# Nanobody variants against a CsbD family protein

The target was a CsbD family protein from Kribbella flavida, possibly a single domain of it. The binding site lay on helices, with hydrophobic side chains set among charged and polar ones. The binder was a 112-residue nanobody, numbered sequentially along its chain. Nothing was measured experimentally: all structures and binding effects are computational predictions.

Target sequence: MGSWGDRRKERKLIEAIEEAGSQKQKWEGAQKAAREAHGLPGRMTAIKGAADGINRAGRAEKAATKKLEKFYRKQAEKDR

Starting nanobody: EVQLVESGGGLVQAGGSLRLSCVASGITISHKRIAWYRQPPGNERDWVATILASIKRYADSVKGRFTVSRDNAKNTLYLQMNSLEPEDTATYYCWDYKNDIWGQGTLVTVSS

Predicted complex (target, then binder):
């Protein structure tokens, strides 16, 4: 039960959530740094690019989270 | 240097409540899988709860009584323990799955 195939699927989903969250944090840091770079050329482009990165990582995190919630729900149904 | 520091333990009567804190430094916990474990006197560490993103999981023995939560601004994990029983007496630890980092623990004693 809890086969190594199931554990591998669970682990991949956990890693996807963690990676997406890490990327979101990276983009948030980049956005903060760009906002503080007053007077430098390209500042507004960097702020926008970081915002786009935040949004992409956020969507990836939510999608992976939904999949892991579904995975655990299915496991609970099997254990009944 | 990565550190997890638990606090909030103490002596409480059965039926009481405590909130434990786990403050992280050297890592950001907002996106990581972090758990609470406990070690009753003379026993092995038992899993209590895990949090990852919005997903919270609990050991059967604490479901409905304990709640794990996270404050990302404070980089802190919490364990709210309600309806405490003498069997909840243990040293409570937080644990970072990925880095295999444990805190030093905080002692909770539940008297009848």
């Amino acid at each position: 039960m809890g086969s190594w195939g199931d554990r591998r699927k669970e682990r991949k989903l956990i890693e996807a959530i963690e990676e997406a969250g890490s990327q979101k944090q990276k983009w948030e840091g980049a956005q903060k740094a760009a906002r503080e770079a007053h007077g430098l050329p390209g500042r507004m482009t960097a702020i926008k690019g970081a915002a786009d990165g935040i949004n992409r990582a956020g969507r990836a995190e939510k999608a992976a989270t939904k999949k892991l919630e579904k995975f655990y729900r299915k496991q609970a149904e099997k254990d009944r | 240097e990565v550190q997890l520091v638990e606090s909030g333990g103490g002596l409480v009567q059965a039926g009481g409540s405590l909130r434990l804190s786990c403050v992280a430094s050297g890592i950001t916990i907002s996106h990581k899988r972090i758990a609470w474990y406990r070690q009753p006197p003379g026993n092995e560490r038992d899993w209590v709860a895990t949090i990852l993103a919005s997903i919270k999981r609990y050991a059967d023995s604490v479901k409905g009584r304990f709640t794990v939560s996270r404050d990302n601004a404070k980089n802190t994990l919490y364990l709210q323990m309600n309806s405490l029983e003498p069997e909840d007496t243990a040293t409570y630890y937080c644990w970072d799955y990925k880095n295999d980092i444990w805190g030093q623990g905080t002692l909770v004693t539940v008297s009848s």

In the starting model, the nanobody's CDR1 loop lay along the target helix bearing I14, E18, G21 and Q25. CDR2 reached target E10, I14 and I17 and a second stretch from T65 to Y72. Each variant was built from, and compared with, the baseline, meaning the best design up to that point.

## CDR1 and CDR3 along the I14–Q25 helix

The first variant was R33Y in CDR1, where the arginine had rested against target I14 and shared a backbone hydrogen bond with target E18. Computed binding went up, and this became the baseline. Y33 kept both interactions, and binder Y97 now reached I14 too. An aromatic ring probably suited this exposed hydrophobic residue better than a charged side chain did.

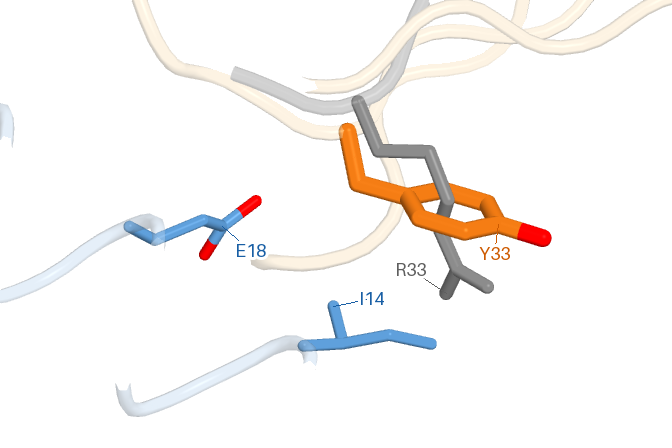
R33Y beside target I14 and E18, with the old side chain gray, the new one orange and target residues blue. In every panel, a dashed line is a polar contact in that particular model; the description keeps to bonds found in a majority of the models.

H31P replaced a CDR1 histidine lying against target G21. The mutation was predicted to diminish binding severely and was dropped. No reliable bound arrangement emerged, so there were no contacts to interpret. Proline restricts the backbone, which the loop may not have tolerated in this sequence context.

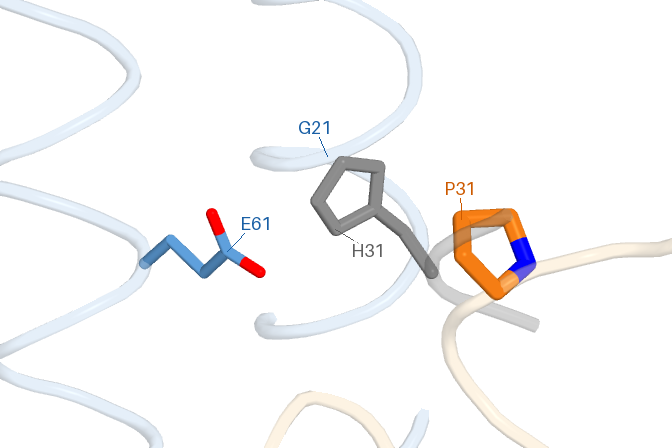
H31P overlaid on the baseline pose, with target G21 and E61.

In CDR3, Y97L changed the tyrosine touching target I14. This variant underperformed in silico, so Y97 stayed. The leucine still met I14 and also reached target R11, leaving the loss without an obvious explanation in the contacts.

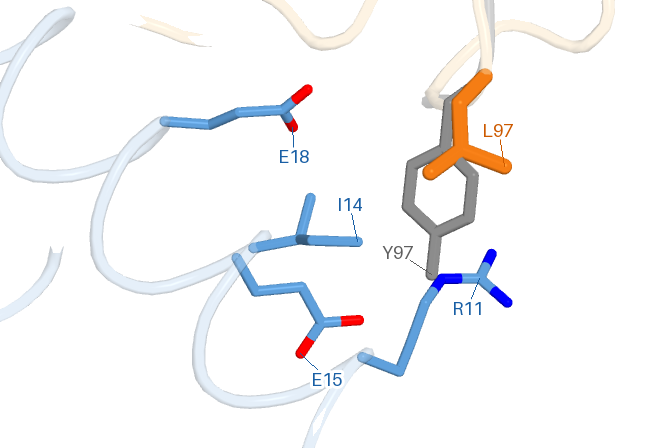
Y97L with target R11, I14, E15 and E18.

T28D altered a CDR1 threonine that leaned on target Q25. Computed binding hardly moved, and the baseline stood. The aspartate accepted a hydrogen bond from Q25, but such a bond at an exposed edge may only replace one made with water.

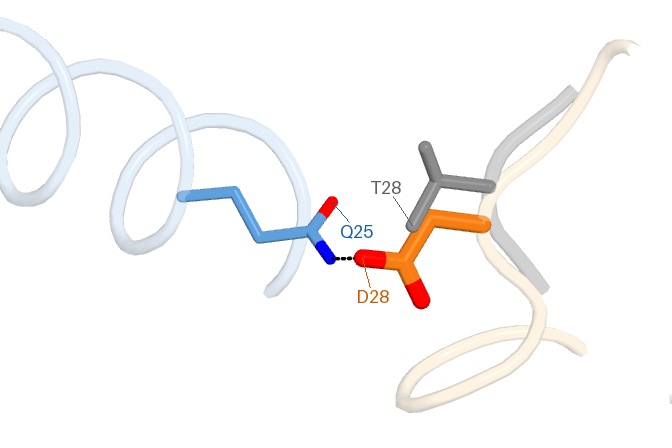
T28D next to target Q25.

Y97W put a larger ring in place of the binder tyrosine at target I14. It was predicted to be harmless but no improvement, and was not kept. The tryptophan spread across target R11, I14, E15 and E18, while binder K32 gained a salt bridge to E18. The cost of shielding charged groups from water may have offset the broader contact.

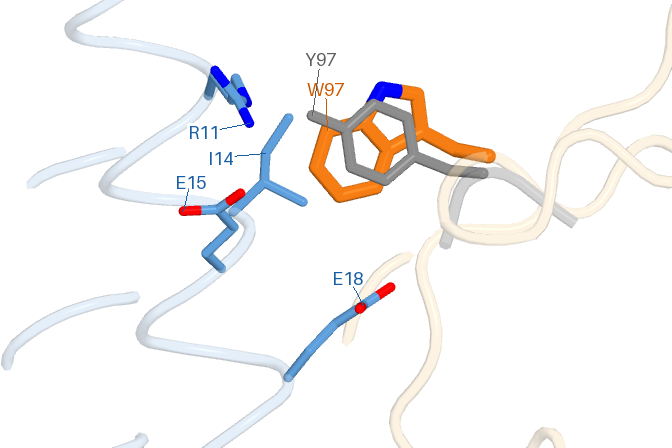
Y97W with target R11, I14, E15 and E18.

## The loops around target I17, Q25 and Y72

S30G+L52I+Y97R changed all three loops. Binder S30 had only grazed target Q25, L52 had sat against I14 and I17, and Y97 against I14. The combination outperformed in silico and became the baseline.

I52 kept the leucine's partners and added target L68, bridging the two helical stretches. G30 remained marginal at Q25, and R97 merely brushed R11, I14, E15 and E18. A better fit of the branched isoleucine was plausible, as was a looser loop or attraction between R97 and the glutamates, but no mutation could be credited alone.

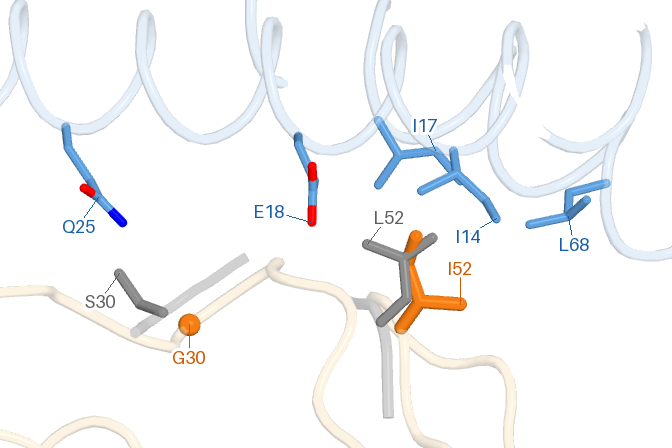
L52I and S30G with target I14, I17, E18, Q25 and L68.

T28D was tried on this baseline, where the threonine still rested against target Q25. The mutation was expected to leave affinity about the same, and T28 remained. D28 both touched Q25 and hydrogen-bonded to it, suggesting that either small polar side chain could serve here.

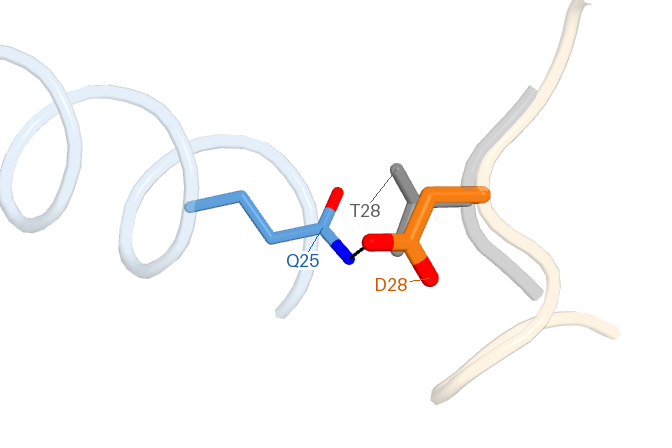
T28D alongside target Q25.

I52W enlarged the CDR2 residue nestled among target I14, I17 and L68. Computed binding fell sharply, and the variant was discarded. The modelled complex had no dependable pose, probably because the indole was too bulky for the space between the helices.

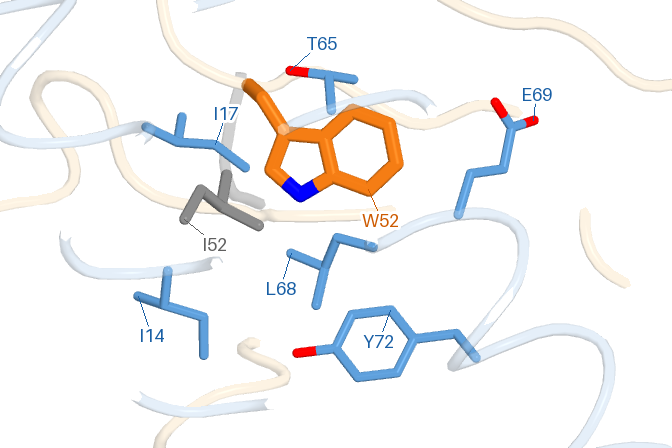
I52W with target I14, I17, T65, L68, E69 and Y72.

R57L replaced a CDR2 arginine lying against target Y72; its salt bridge to target E10 in the starting model was no longer evident. The variant performed like the baseline in silico and was not adopted. Leucine kept the Y72 contact, so the arginine's hydrocarbon stem may have mattered more than its charge.

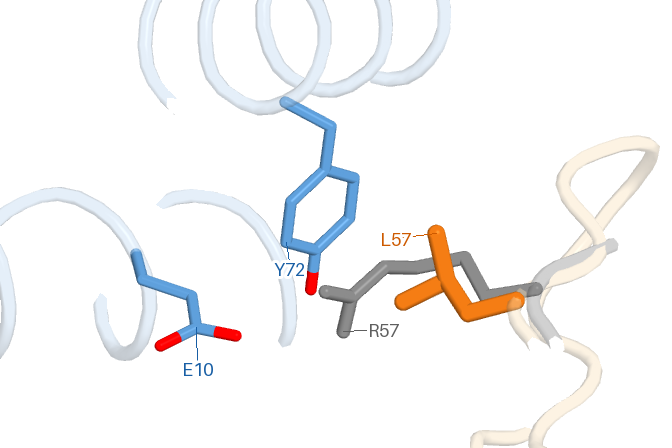
R57L with target E10 and Y72.

Y33F+I52F+R57F placed phenylalanine at three binder positions. Y33 had engaged target I14 and E18, I52 had met I14, I17 and L68, and R57 had touched Y72. The set was expected to reduce affinity greatly and was not retained. The nanobody could not be placed with confidence. Crowding at position 52 would fit the tryptophan result, although the other mutations could have contributed.

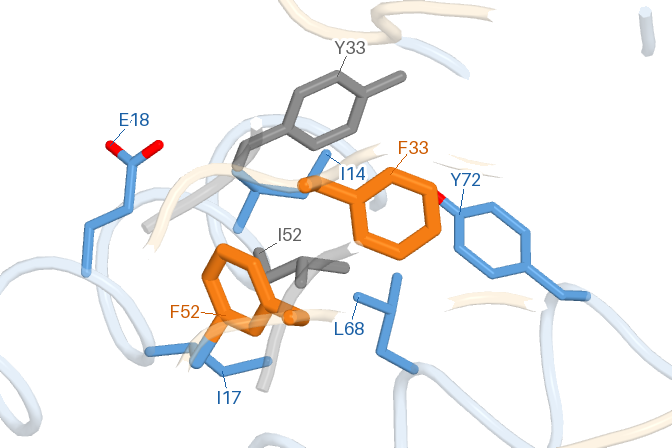
I52F and Y33F with target I14, I17, E18, L68 and Y72.

## CDR1 and its neighbors near target G21 and E61

H31Y exchanged a histidine that, in this baseline, touched target G21 and E61 and hydrogen-bonded to E61. Predicted binding was essentially unchanged, so the histidine stayed. The tyrosine lay along target E18, G21 and S22 and gave up E61, apparently trading one set of interactions for another of similar value.

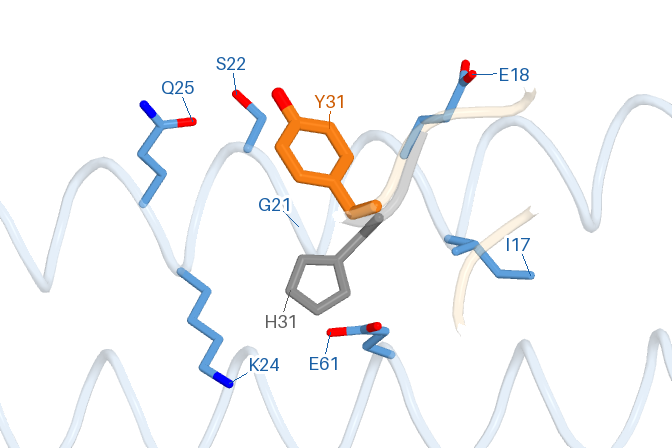
H31Y with target I17, E18, G21, S22, K24, Q25 and E61.

G30H+I52N+R97L came next. Binder G30 and R97 had made only glancing contacts, G30 with target Q25 and R97 with R11, I14, E15 and E18, whereas I52 had been seated against I14, I17 and L68. The variant underperformed badly in silico and was set aside. It yielded no trustworthy pose. A polar asparagine in the hydrophobic patch was a likely liability, but its effect could not be separated from the loss of the glycine and arginine.

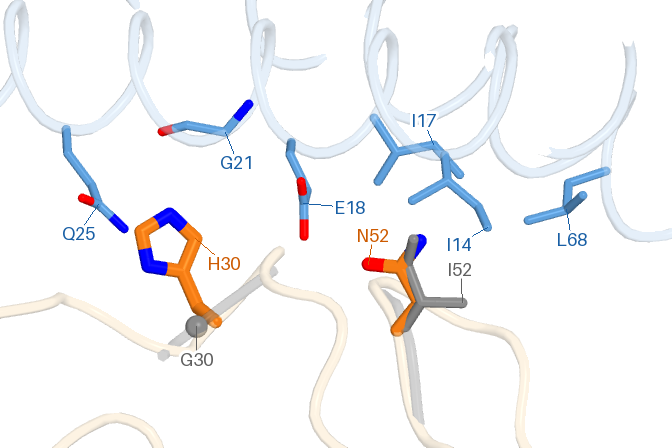
I52N and G30H overlaid on the baseline pose, with target I14, I17, E18, G21, Q25 and L68.

H31P was tried on the current baseline, removing the histidine's contact with target G21 and its hydrogen bond to E61. The mutation was predicted to boost binding, and the variant became the baseline.

P31 fitted against target I17, G21 and E61. Glycine leaves a shallow hollow on a helix, which a compact ring can occupy. The same mutation had been predicted to be very harmful before S30G+L52I+Y97R, so its effect depended on the background. The flexible G30 next door may have let the loop accommodate proline, though this was not tested separately.

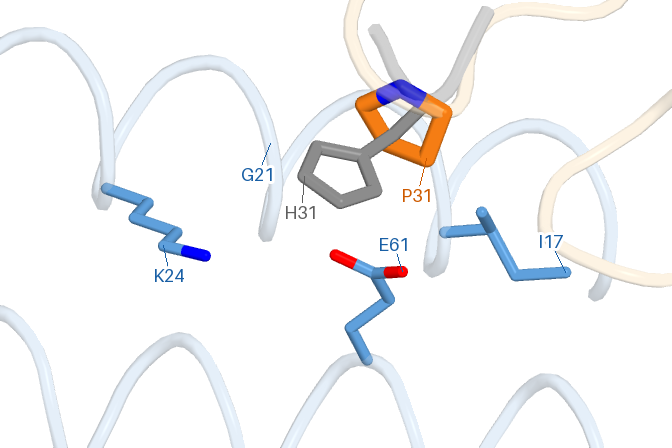
H31P with target I17, G21, K24 and E61.

P31K replaced the proline at target I17, G21 and E61 with a long, charged side chain. Computed binding went down, and P31 was kept. The lysine touched only E61. Being near an opposite charge apparently did not make up for losing I17 and G21.

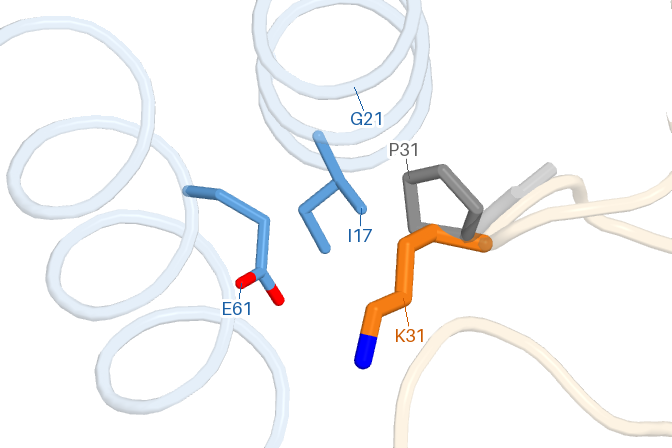
P31K with target I17, G21 and E61.

## The Q25 edge and the hydrophobic center

T28G+I52L+I55F involved CDR1 and CDR2. Binder T28 had touched and hydrogen-bonded to target Q25, I52 now lay against I17 and L68, and I55 covered T65, L68, E69 and Y72. The combination was expected to reduce affinity and was not carried forward.

G28 had no lasting contact, L52 met target I14, I17 and E18 but not L68, and F55 kept the isoleucine's partners. Binder P31 left I17 and E61 for S22, A53 moved from T65 to E61, and S54 gained a hydrogen bond to E61. The nanobody seemed to have shifted to a poorer fit, with no single mutation identifiable as the cause.

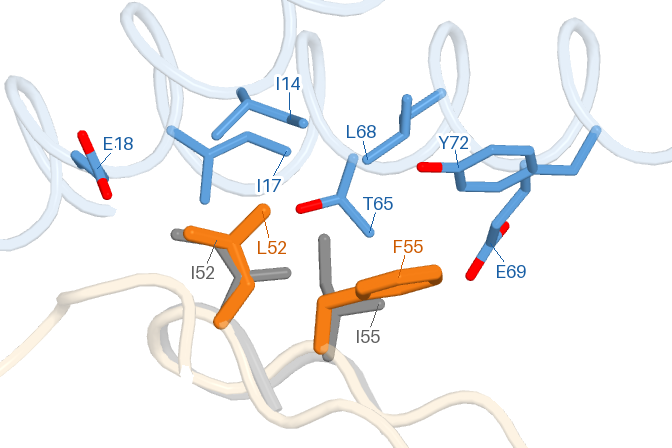
I55F and I52L with target I14, I17, E18, T65, L68, E69 and Y72, the old binder superimposed on the new pose.

T28V+Y33F+I52S altered the binder threonine bonded to target Q25, the tyrosine at I14 and E18, and the isoleucine at I17 and L68. Together they were predicted to be very harmful, and the baseline held. No credible complex was obtained. Serine would probably leave the hydrophobic patch poorly covered, although the hydroxyls lost at positions 28 and 33 could also have mattered.

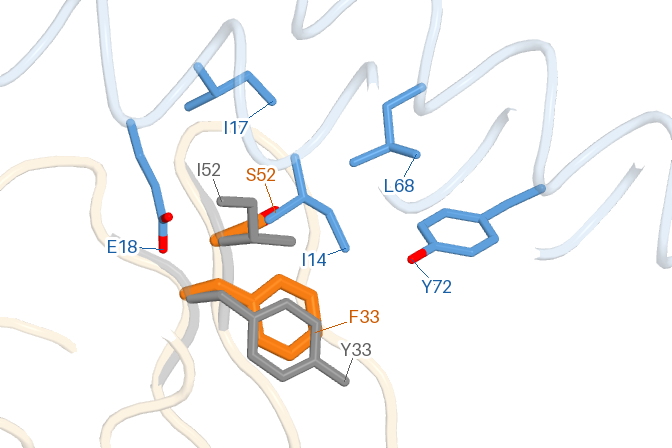
Y33F and I52S overlaid on the baseline pose, with target I14, I17, E18, L68 and Y72.

In T28D+I52L+R97N, the replaced binder residues were T28 at target Q25, I52 at I17 and L68, and R97, which skimmed R11 and I14. Computed binding dropped steeply, and the variant was rejected.

D28 kept a hydrogen bond to Q25, N97 made no consistent contact, and L52 touched I14 and I17 but not L68. Binder P31 slid from I17 and E61 toward S22 and Q25, and A53 lost T65. A similar rearrangement had accompanied I52L before, suggesting that isoleucine helped hold the pose. Both variants carried other mutations, however, so this remained an inference.

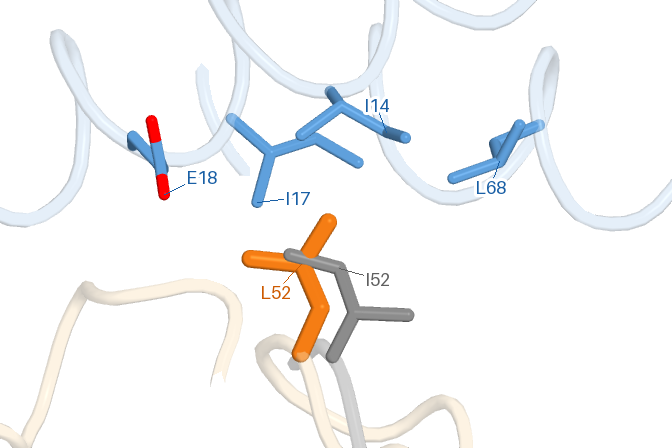
I52L with target I14, I17, E18 and L68.

## The interface as a whole

The best design carried S30G+H31P+R33Y+L52I+Y97R. It far outperformed the starting nanobody in silico, and its interface was predicted with confidence.

Final nanobody: EVQLVESGGGLVQAGGSLRLSCVASGITIGPKYIAWYRQPPGNERDWVATIIASIKRYADSVKGRFTVSRDNAKNTLYLQMNSLEPEDTATYYCWDRKNDIWGQGTLVTVSS

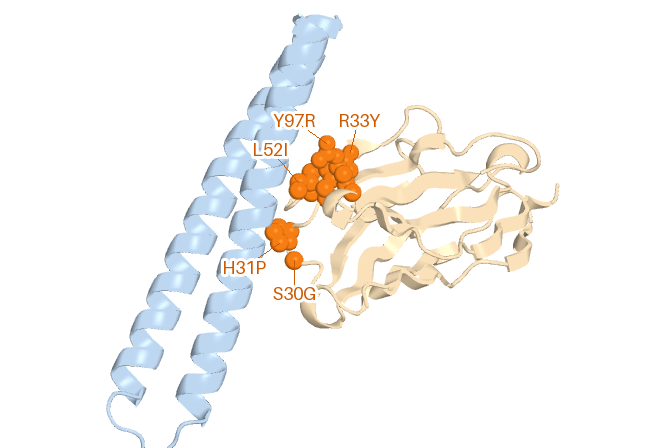
The final complex, with the target pale blue, the binder pale orange and side chains that differ from the start as orange spheres.

The predictions favored close, moderately sized hydrophobic contacts across both helical stretches. At the center, binder I52 joined target I17 and L68, with A53 against T65 and I55 over T65, L68, E69 and Y72. In CDR1, Y33 covered target I14 and shared a backbone hydrogen bond with E18, which K32 also touched. P31 suited the surface around I17, G21 and E61, but only in the background containing G30, I52 and R97.

The edges were more permissive. Threonine or aspartate served at binder position 28 opposite target Q25, and arginine or leucine at 57 opposite Y72. Extra contacts from position 97 brought no predicted gain by themselves.

The predictions argued against tryptophan at binder position 52, lysine in place of P31 and leucine in place of Y97. Phenylalanine, asparagine and serine at 52, or a return to leucine there, were also disfavored, though only in combination with other mutations. Position 52 appeared to need a side chain of isoleucine's size, shape and hydrophobicity.